Side-chain changes in a nanobody against Desulfovibrio TonB

The target is the energy transducer TonB from Desulfovibrio, possibly a single domain of the protein.

Target sequence: MENYIHNFMETVRQYWAFASPQGESMACTIDVDVSPDGEIVAYKLIKSSGNKYFDNSALNALVRTQRSGVRLPPPEPLPKGLTIIFNLPKSSRR

Starting nanobody (VHH), numbered sequentially along the chain, as is the target: QVQLVESGGGLVQAGGSLRLSCAASGRTDDIFAMGWFRQAPGKEREIVGAIFSLDDILYYADSVRGRVTISRDYAQNTVYLQMNSLKPEDTAVYYCAAGEPGRRLGLKKAEDWQYWGQGTQVTVSS

Predicted starting complex, target first:
């Protein structure tokens, strides 16, 4: 399960586009429903980052993954879906 | 507290084109997705397509792919559905819908969408 979640996030991250103006750290949490054949079928923002553009960019990454046709079948059924964190750690730039 | 108003429906001959508009007002900053649904007589409401906030990512249902285009006018908070090569089976009431990021959104599940317009009739004659 941990390897699946990691691979799922790496795949979704390929579709994620967001640029922080000041390199601030941000995070949001999204519940994702995944079908047994690995299709994303629903999403819900459950914890906002406090930035609507960041939150929507994370949701858009899921939409792009869904639309791409990429299938990521889970190793076992996910009746409660996945709870995933999209984070942008603080930049080391000054 | 989002209001959606559709316009542009009407009678058109098969093979013709029609452009529907959906004007959004109120707390539009809370909208993640805007979509078009249609309901033909005796049928369930089905998705036609959707546009997603920020990047204008587009989704089209297979039944209309290649014949419709969704676009947005940010200045007027308006989303358009351009329909081409119309067929009698496209006859339906067309609805604009909107979804918030904090609510579950199954893209094809009409019951998951929070805001709805009153609908606009499209009739395609043979």
């Amino acid at each position: 399960m941990e390897n699946y979640i990691h691979n799922f996030m790496e795949t979704v991250r390929q579709y994620w586009a967001f640029a922080s103006p000041q390199g601030e750290s941000m995070a949001c949490t999204i519940d994702v429903d995944v079908s047994p054949d690995g299709e994303i079928v629903a999403y819900k923002l459950i914890k906002s980052s406090g930035n609507k553009y960041f939150d929507n960019s994370a949701l858009n990454a899921l939409v792009r993954t869904q639309r791409s046709g990429v299938r990521l079948p889970p190793p076992e059924p996910l009746p409660k879906g996945l709870t995933i964190i999209f984070n942008l750690p603080k930049s080391s730039r000054r | 507290q989002v209001q959606l108003v559709e316009s542009g429906g009407g009678l058109v001959q098969a093979g013709g084109s029609l452009r529907l508009s959906c004007a959004a007002s109120g707390r539009t900053d809370d909208i993640f997705a805007m979509g078009w649904f249609r309901q033909a007589p005796g049928k369930e409401r089905e998705i036609v397509g959707a546009i997603f906030s920020l990047d204008d990512i587009l989704y089209y249902a297979d039944s209309v792919r290649g014949r419709v285009t969704i676009s947005r006018d940010y200045a007027q908070n308006t989303v358009y559905l351009q329909m081409n090569s119309l067929k009698p089976e496209d006859t339906a009431v067309y609805y604009c819908a909107a979804g918030e990021p904090g609510r579950r959104l199954g893209l094809k599940k009409a019951e998951d969408w929070q805001y709805w317009g009153q609908g606009t009739q499209v009739t395609v004659s043979s």

All structures here are predictions, and every effect on binding is computed from them rather than measured.

Mutant 1. Gly102Pro, in CDR3 of the nanobody, is expected to reduce affinity sharply. Gly102 only grazes target Lys44 and Leu45, and with proline in its place no reliable binding pose emerges. Its neighbor Pro101 makes a main-chain hydrogen bond with target Leu45, so the shape of the loop probably matters here. Glycine can adopt backbone angles that the proline ring forbids, and a second consecutive proline may pull CDR3 away from the target strand. The starting design remains the template, the best design so far against which each mutant is compared.

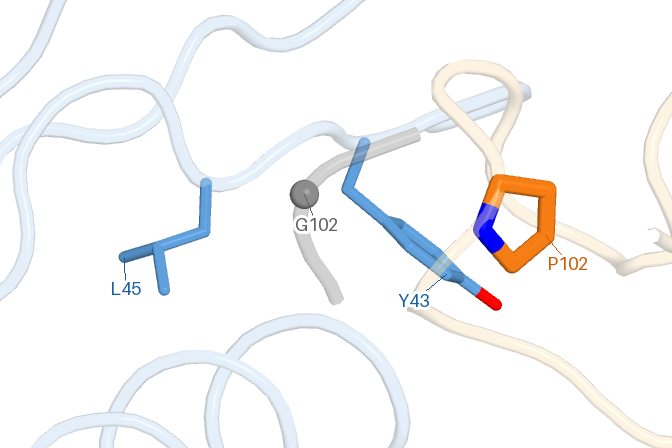
Gly102Pro laid onto the earlier design's pose near target Tyr43 and Leu45, with the old side chain gray, the new one orange and the target's residues blue. Here and below, any dashes link polar atoms that lie close in one sampled model; some don't hold up in repeat predictions, and the text doesn't count them.

Mutant 2. With Arg104Met, also in CDR3, the modelled interface deteriorates severely. Arg104 forms a salt bridge with target Asp33 and lies against target Ala42 and Lys44, all on strands. The methionine mutant cannot be placed on the target with confidence. Methionine keeps a long, flexible chain but gives up the charge and the flat guanidinium group, which suggests that a slim hydrophobic chain is not enough on this surface. Arg104 stays.

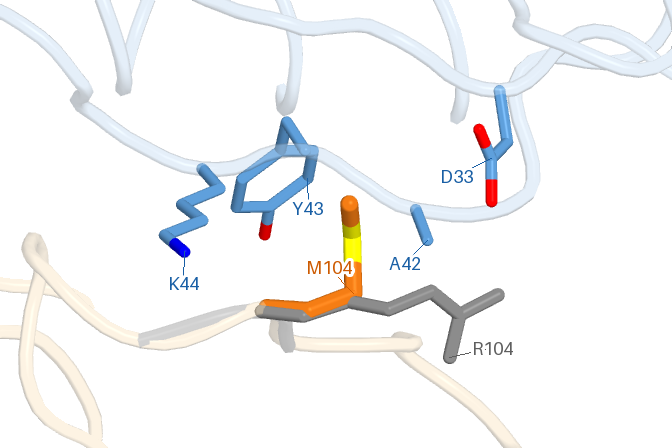
Arg104Met with target Asp33, Ala42, Tyr43 and Lys44.

Mutant 3. Arg104Asp is computed to be strongly unfavorable. The arginine's salt bridge and packing again give way to an uncertain pose. Aspartate is probably too short to cover target Ala42 and Lys44, and it would bring a negative charge toward target Asp33, where the template offers a positive one. The template is unchanged.

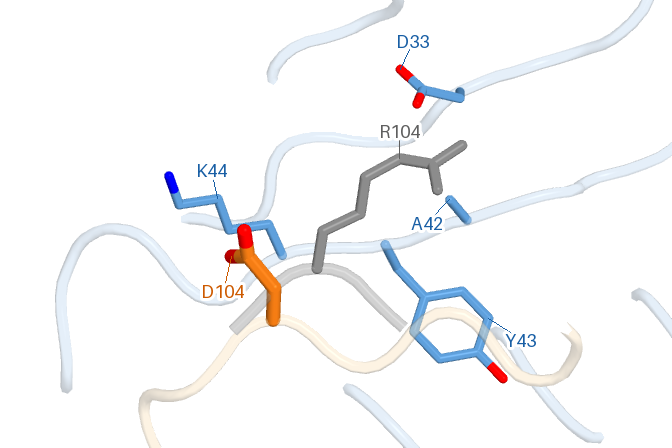
Arg104Asp with target Asp33, Ala42, Tyr43 and Lys44.

Mutant 4. Arg104Trp is expected to enhance affinity. The salt bridge from position 104 disappears, but the indole ring keeps contact with target Asp33, Ala42 and Lys44 and spreads onto Asp31, Val32 and Tyr43. Elsewhere, binder Lys109 takes up a salt bridge with target Asp33 and binder Leu107 settles against target Gln66, while binder Asp55 stops packing against target Arg64. Taken with the methionine and aspartate results, this suggests that the site accepts either a charge partner for Asp33 or a broad, flat group lying across the strands, and prefers the indole. This mutant becomes the template.

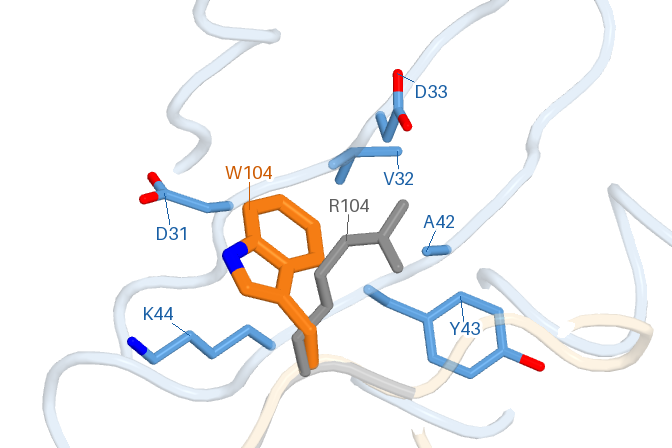
Arg104Trp with target Asp31, Val32, Asp33, Ala42, Tyr43 and Lys44.

Mutant 5. Phe32Tyr, in CDR1, makes the modelled interface deteriorate drastically. In the template, Phe32 rests on Leu59 and Val63, a hydrophobic patch on a target helix. With tyrosine, the complex has no dependable pose. The only chemical difference is a hydroxyl at the tip of the ring, so the likely explanation is that this group lacks room, or is buried without a suitable hydrogen-bond partner. Phe32 is retained.

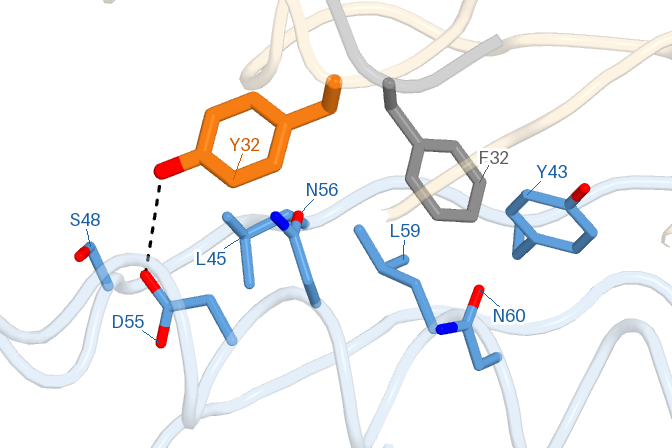
Phe32Tyr with target Tyr43, Leu45, Ser48, Asp55, Asn56, Leu59 and Asn60.

Mutant 6. The CDR3 change Gly106Asn is computed to be favorable. Like the glycine, Asn106 only brushes target Val41 and Ala42, and the differences appear elsewhere. Binder Phe32 now packs against target Tyr43, and binder Asp55 gains a hydrogen bond to target Asn60 and recovers its packing against Arg64. In exchange, binder Ile57 leaves target Arg67, and the Leu107 contact and Lys109 salt bridge that arrived with Trp104 are lost. Asparagine may steady the loop and shift how the nanobody sits, though its own contacts do not account for the gain. The change is carried into the template.

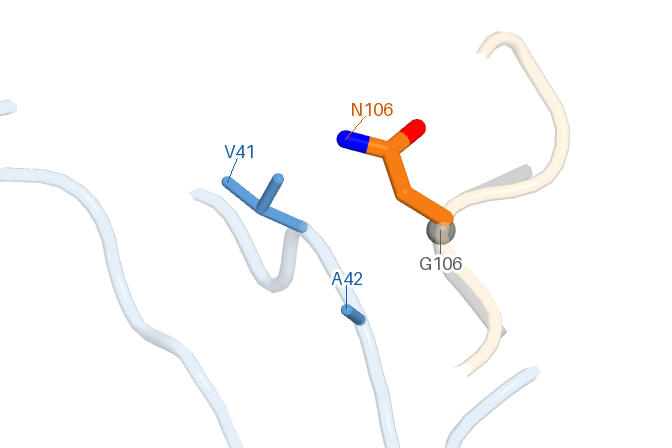
Gly106Asn with target Val41 and Ala42.

Mutant 7. Asn106Thr is expected to reduce affinity. Threonine makes the same faint contact with target Val41 and Ala42, so the contacts offer no explanation. One possibility is backbone geometry: asparagine and glycine both fit turn conformations that a beta-branched residue adopts poorly, and asparagine is the less flexible of the pair. The template keeps Asn106.

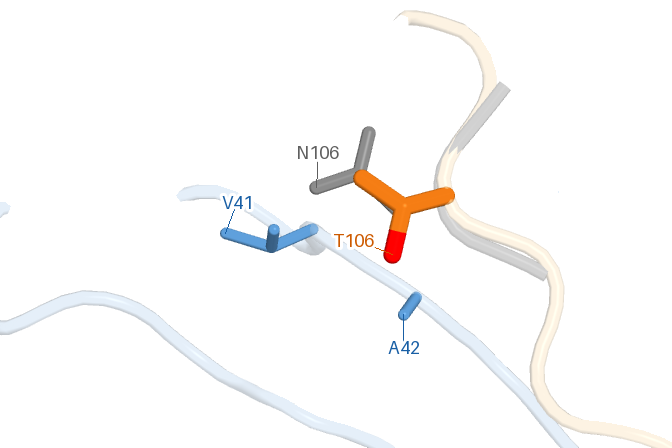
Asn106Thr with target Val41 and Ala42.

Mutant 8. Arg103Lys, in CDR3, leaves the modelled interface essentially as good as before. Both side chains lie at the fringe of the site, in marginal contact with target Tyr43 and Lys44. The swap preserves the positive charge, and the guanidinium group apparently has no specific job at the interface. With nothing gained, Arg103 stays.

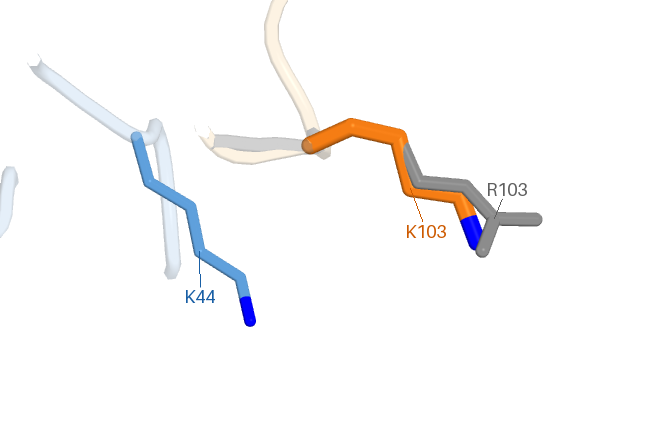
Arg103Lys with target Lys44.

Mutant 9. Ile57Val, in CDR2, is computed to be neutral. Ile57 lies along a target helix against Asn60, Val63 and Arg64. Valine, one carbon smaller, keeps Asn60 and Arg64 but lets go of Val63. Binder Phe32 also loses target Tyr43, and binder Asp55 loses its hydrogen bond to target Asn60 and its packing against Arg64. These are the contacts that appeared with Asn106, so their loss at no evident cost warns against giving them much weight. The change is not adopted here.

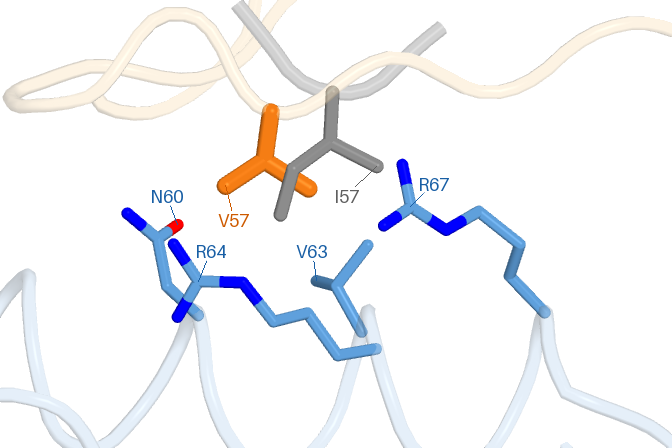
Ile57Val with target Asn60, Val63, Arg64 and Arg67.

Mutant 10. Asp30Glu in CDR1 is combined with Leu54Tyr, Ile57Val and Leu58Thr in CDR2, and the modelled interface improves. Leu54 packs against target Tyr53, Asn56 and Ser57. Tyr54 keeps that helical footing and extends to a target loop, where it touches Phe18 and hydrogen-bonds to the backbone of Ala17. Thr58 makes a backbone hydrogen bond to target Arg67, which Leu58 only skims in the template, and Val57 holds the same partners as the isoleucine.

There are losses too. Glu30 has no stable contact, whereas Asp30 forms a salt bridge with target Lys52. Binder Phe32 slips off target Tyr43 and Val63, and binder Ser53 gives up a hydrogen bond to target Asn56. The longer reach and hydroxyl of Tyr54 are a plausible source of the gain, but only Ile57Val has been tried alone, with a neutral result, so the credit belongs to the set. All four changes enter the template.

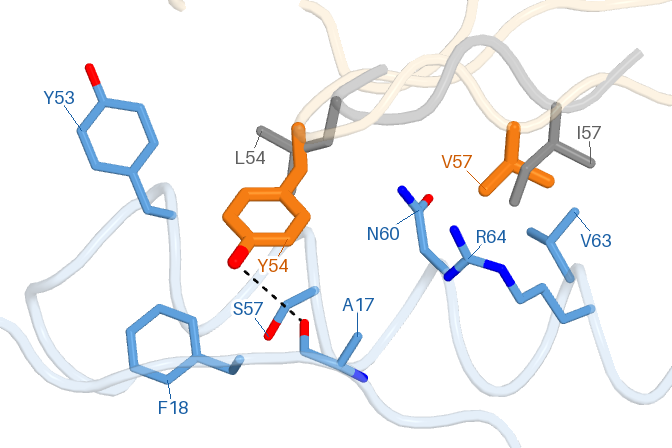
Leu54Tyr and Ile57Val with target Ala17, Phe18, Tyr53, Ser57, Asn60, Val63 and Arg64.

Mutant 11. Trp104Tyr is computed to be unfavorable. Tyrosine still covers target Asp33, Ala42, Tyr43 and Lys44, but it no longer reaches Asp31 and Val32. The smaller ring spans less of the strand surface and, like tryptophan, has no charge to offer Asp33. This supports the inference that a neutral residue here depends on breadth of contact, and that being aromatic is only part of what it needs. Trp104 is kept.

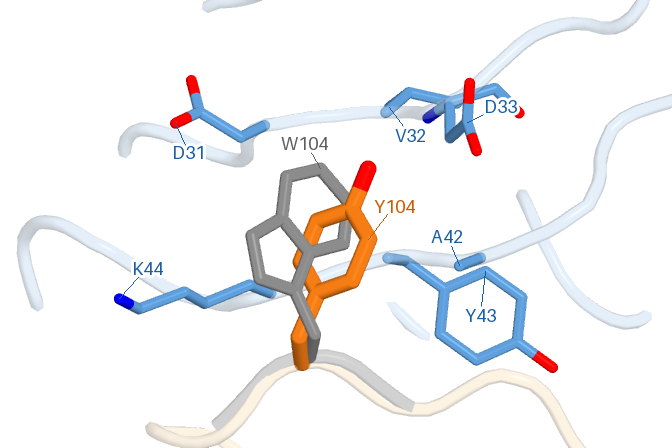
Trp104Tyr with target Asp31, Val32, Asp33, Ala42, Tyr43 and Lys44.

Mutant 12. Leu107Ile, in CDR3, is expected to leave affinity about the same. Leu107 sits loosely near target Val41, Tyr43 and Gln66, while isoleucine packs more definitely against Tyr43. The two isomers have the same size and similar hydrophobicity, and moving the branch point seems to matter little at this edge of the site. The template retains leucine.

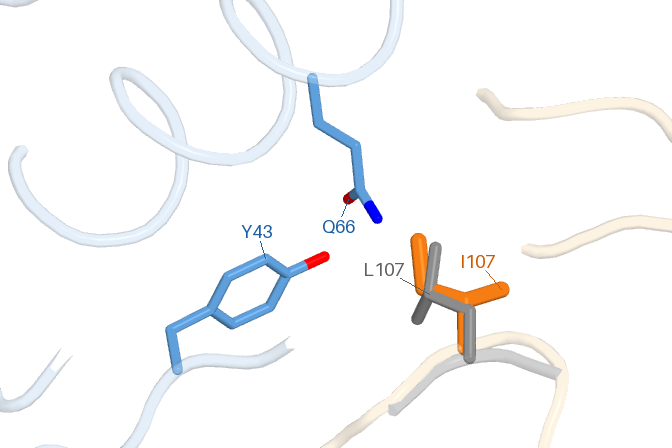
Leu107Ile with target Tyr43 and Gln66.

Mutant 13. After the CDR3 change Leu105Arg, the modelled interface deteriorates markedly. Leu105 packs against target Tyr43 and shares a main-chain hydrogen bond with it. Arginine preserves both interactions, and binder Phe32 even adds a contact with target Asn60, so the contacts alone do not explain the drop. A possible cause is the cost of putting a long, charged side chain in a partly buried spot that suits a compact hydrophobic one. Leu105 remains.

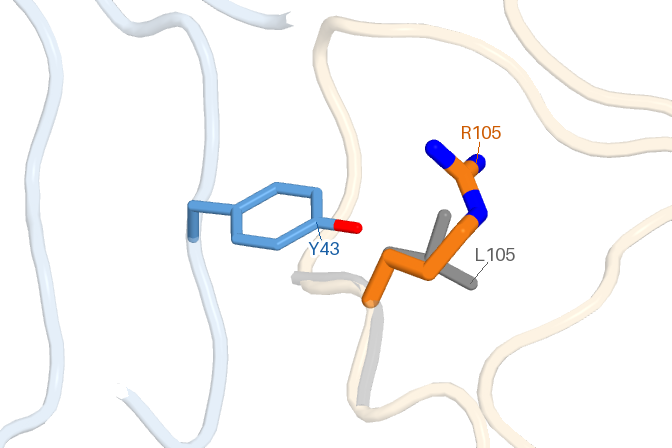
Leu105Arg with target Tyr43.

Mutant 14. Pro101Leu, in CDR3, is computed to make no appreciable difference. Leucine packs against target Leu45 as proline does, but the main-chain hydrogen bond to that residue is lost. Meanwhile binder Glu30 forms a salt bridge with target Lys52, and binder Phe32 trades target Asn56 for Tyr43. These gains may offset the missing bond. The template keeps its proline.

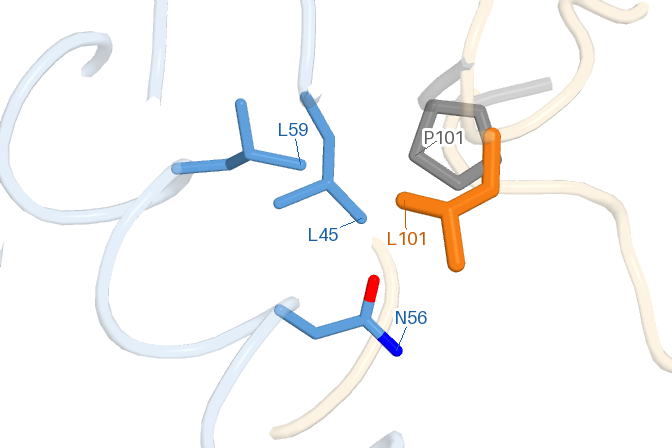
Pro101Leu with target Leu45, Asn56 and Leu59.

Mutant 15. Arg103Lys, now made in the template that carries the CDR1 and CDR2 changes, is again expected to have little effect on affinity. Lysine, like arginine, makes only glancing contact with target Tyr43 and Lys44. The same result in two backgrounds supports a peripheral role, although only positively charged residues have been compared. Arg103 is left in place.

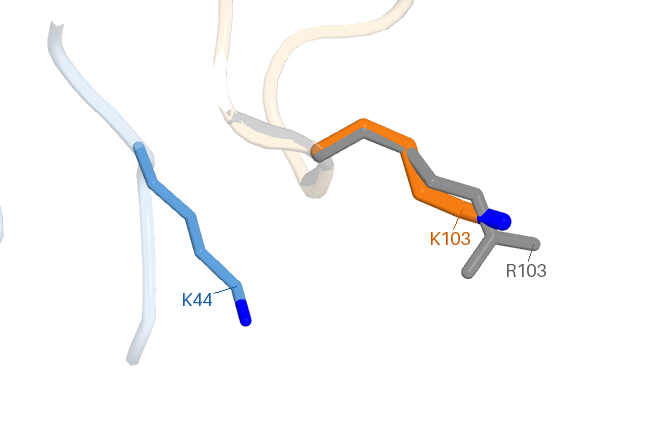
Arg103Lys with target Lys44.

Mutant 16. With Pro101Tyr, the modelled interface neither improves nor deteriorates noticeably. Tyrosine gives up both the packing and the main-chain bond with target Leu45. It reaches the helix instead, hydrogen-bonding to target Asn56 and packing against Asn56 and Leu59. Binder Phe32 again moves from target Asn56 to Tyr43, and binder Tyr54 gains target Lys52 while losing Phe18 and Ser57. As with leucine, one set of contacts seems to replace another of similar worth. The change is not carried forward.

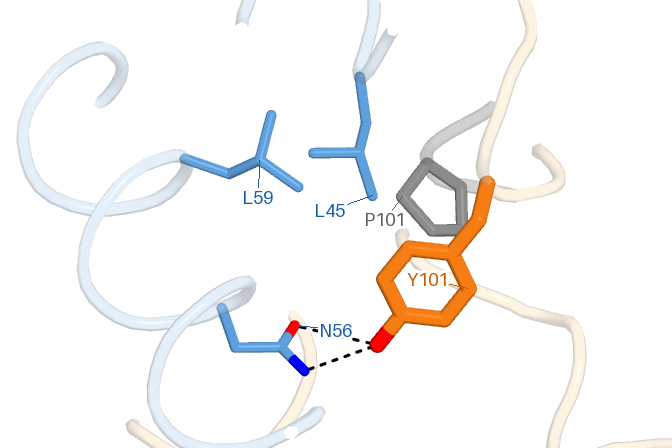
Pro101Tyr with target Leu45, Asn56 and Leu59.

The best design overall is mutant 10, which differs from the start by Asp30Glu, Leu54Tyr, Ile57Val, Leu58Thr, Arg104Trp and Gly106Asn. Its interface is predicted with confidence, and it is computed to be far more favorable than the starting design.

Final sequence: QVQLVESGGGLVQAGGSLRLSCAASGRTDEIFAMGWFRQAPGKEREIVGAIFSYDDVTYYADSVRGRVTISRDYAQNTVYLQMNSLKPEDTAVYYCAAGEPGRWLNLKKAEDWQYWGQGTQVTVSS

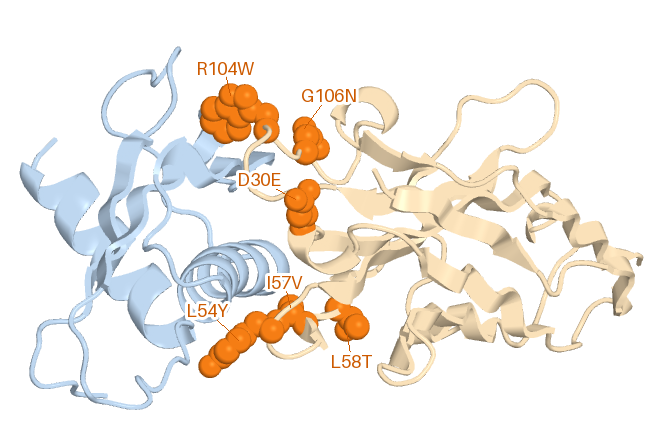
The whole final complex, with the target pale blue, the binder pale orange and the side chains that differ from the start shown as orange spheres.

The predictions favor a binder that grips the target's strands with CDR3 and its neighboring helical face with CDR1 and CDR2. On the strands, binder position 104 does best with the broad ring of tryptophan, covering target Asp31 to Asp33 and Ala42 to Lys44. Leucine is preferred at 105, where it packs against target Tyr43 and pairs with its backbone. Around these anchors, the models favor glycine at 102 and asparagine at 106, probably for the shape they allow the loop.

On the helical face, the predictions favor phenylalanine at binder position 32, against target Leu59, and keep binder Phe52 against target Val63. Either isoleucine or valine serves at 57. Tyr54, reaching target Ala17 and Phe18, and Thr58, bonded to target Arg67, belong to the best design but are supported only as part of a combined change. That design also pairs acidic side chains with the target's basic ones, binder Asp29 with Lys52 and binder Asp55 with Arg64, though neither pair is tested on its own.

Binder positions 101, 103 and 107 tolerate the substitutions tried, with no predicted gain. The models argue most strongly against tyrosine at 32, proline at 102, methionine or aspartate at 104 and arginine at 105, and less severely against tyrosine in place of Trp104 or threonine in place of Asn106.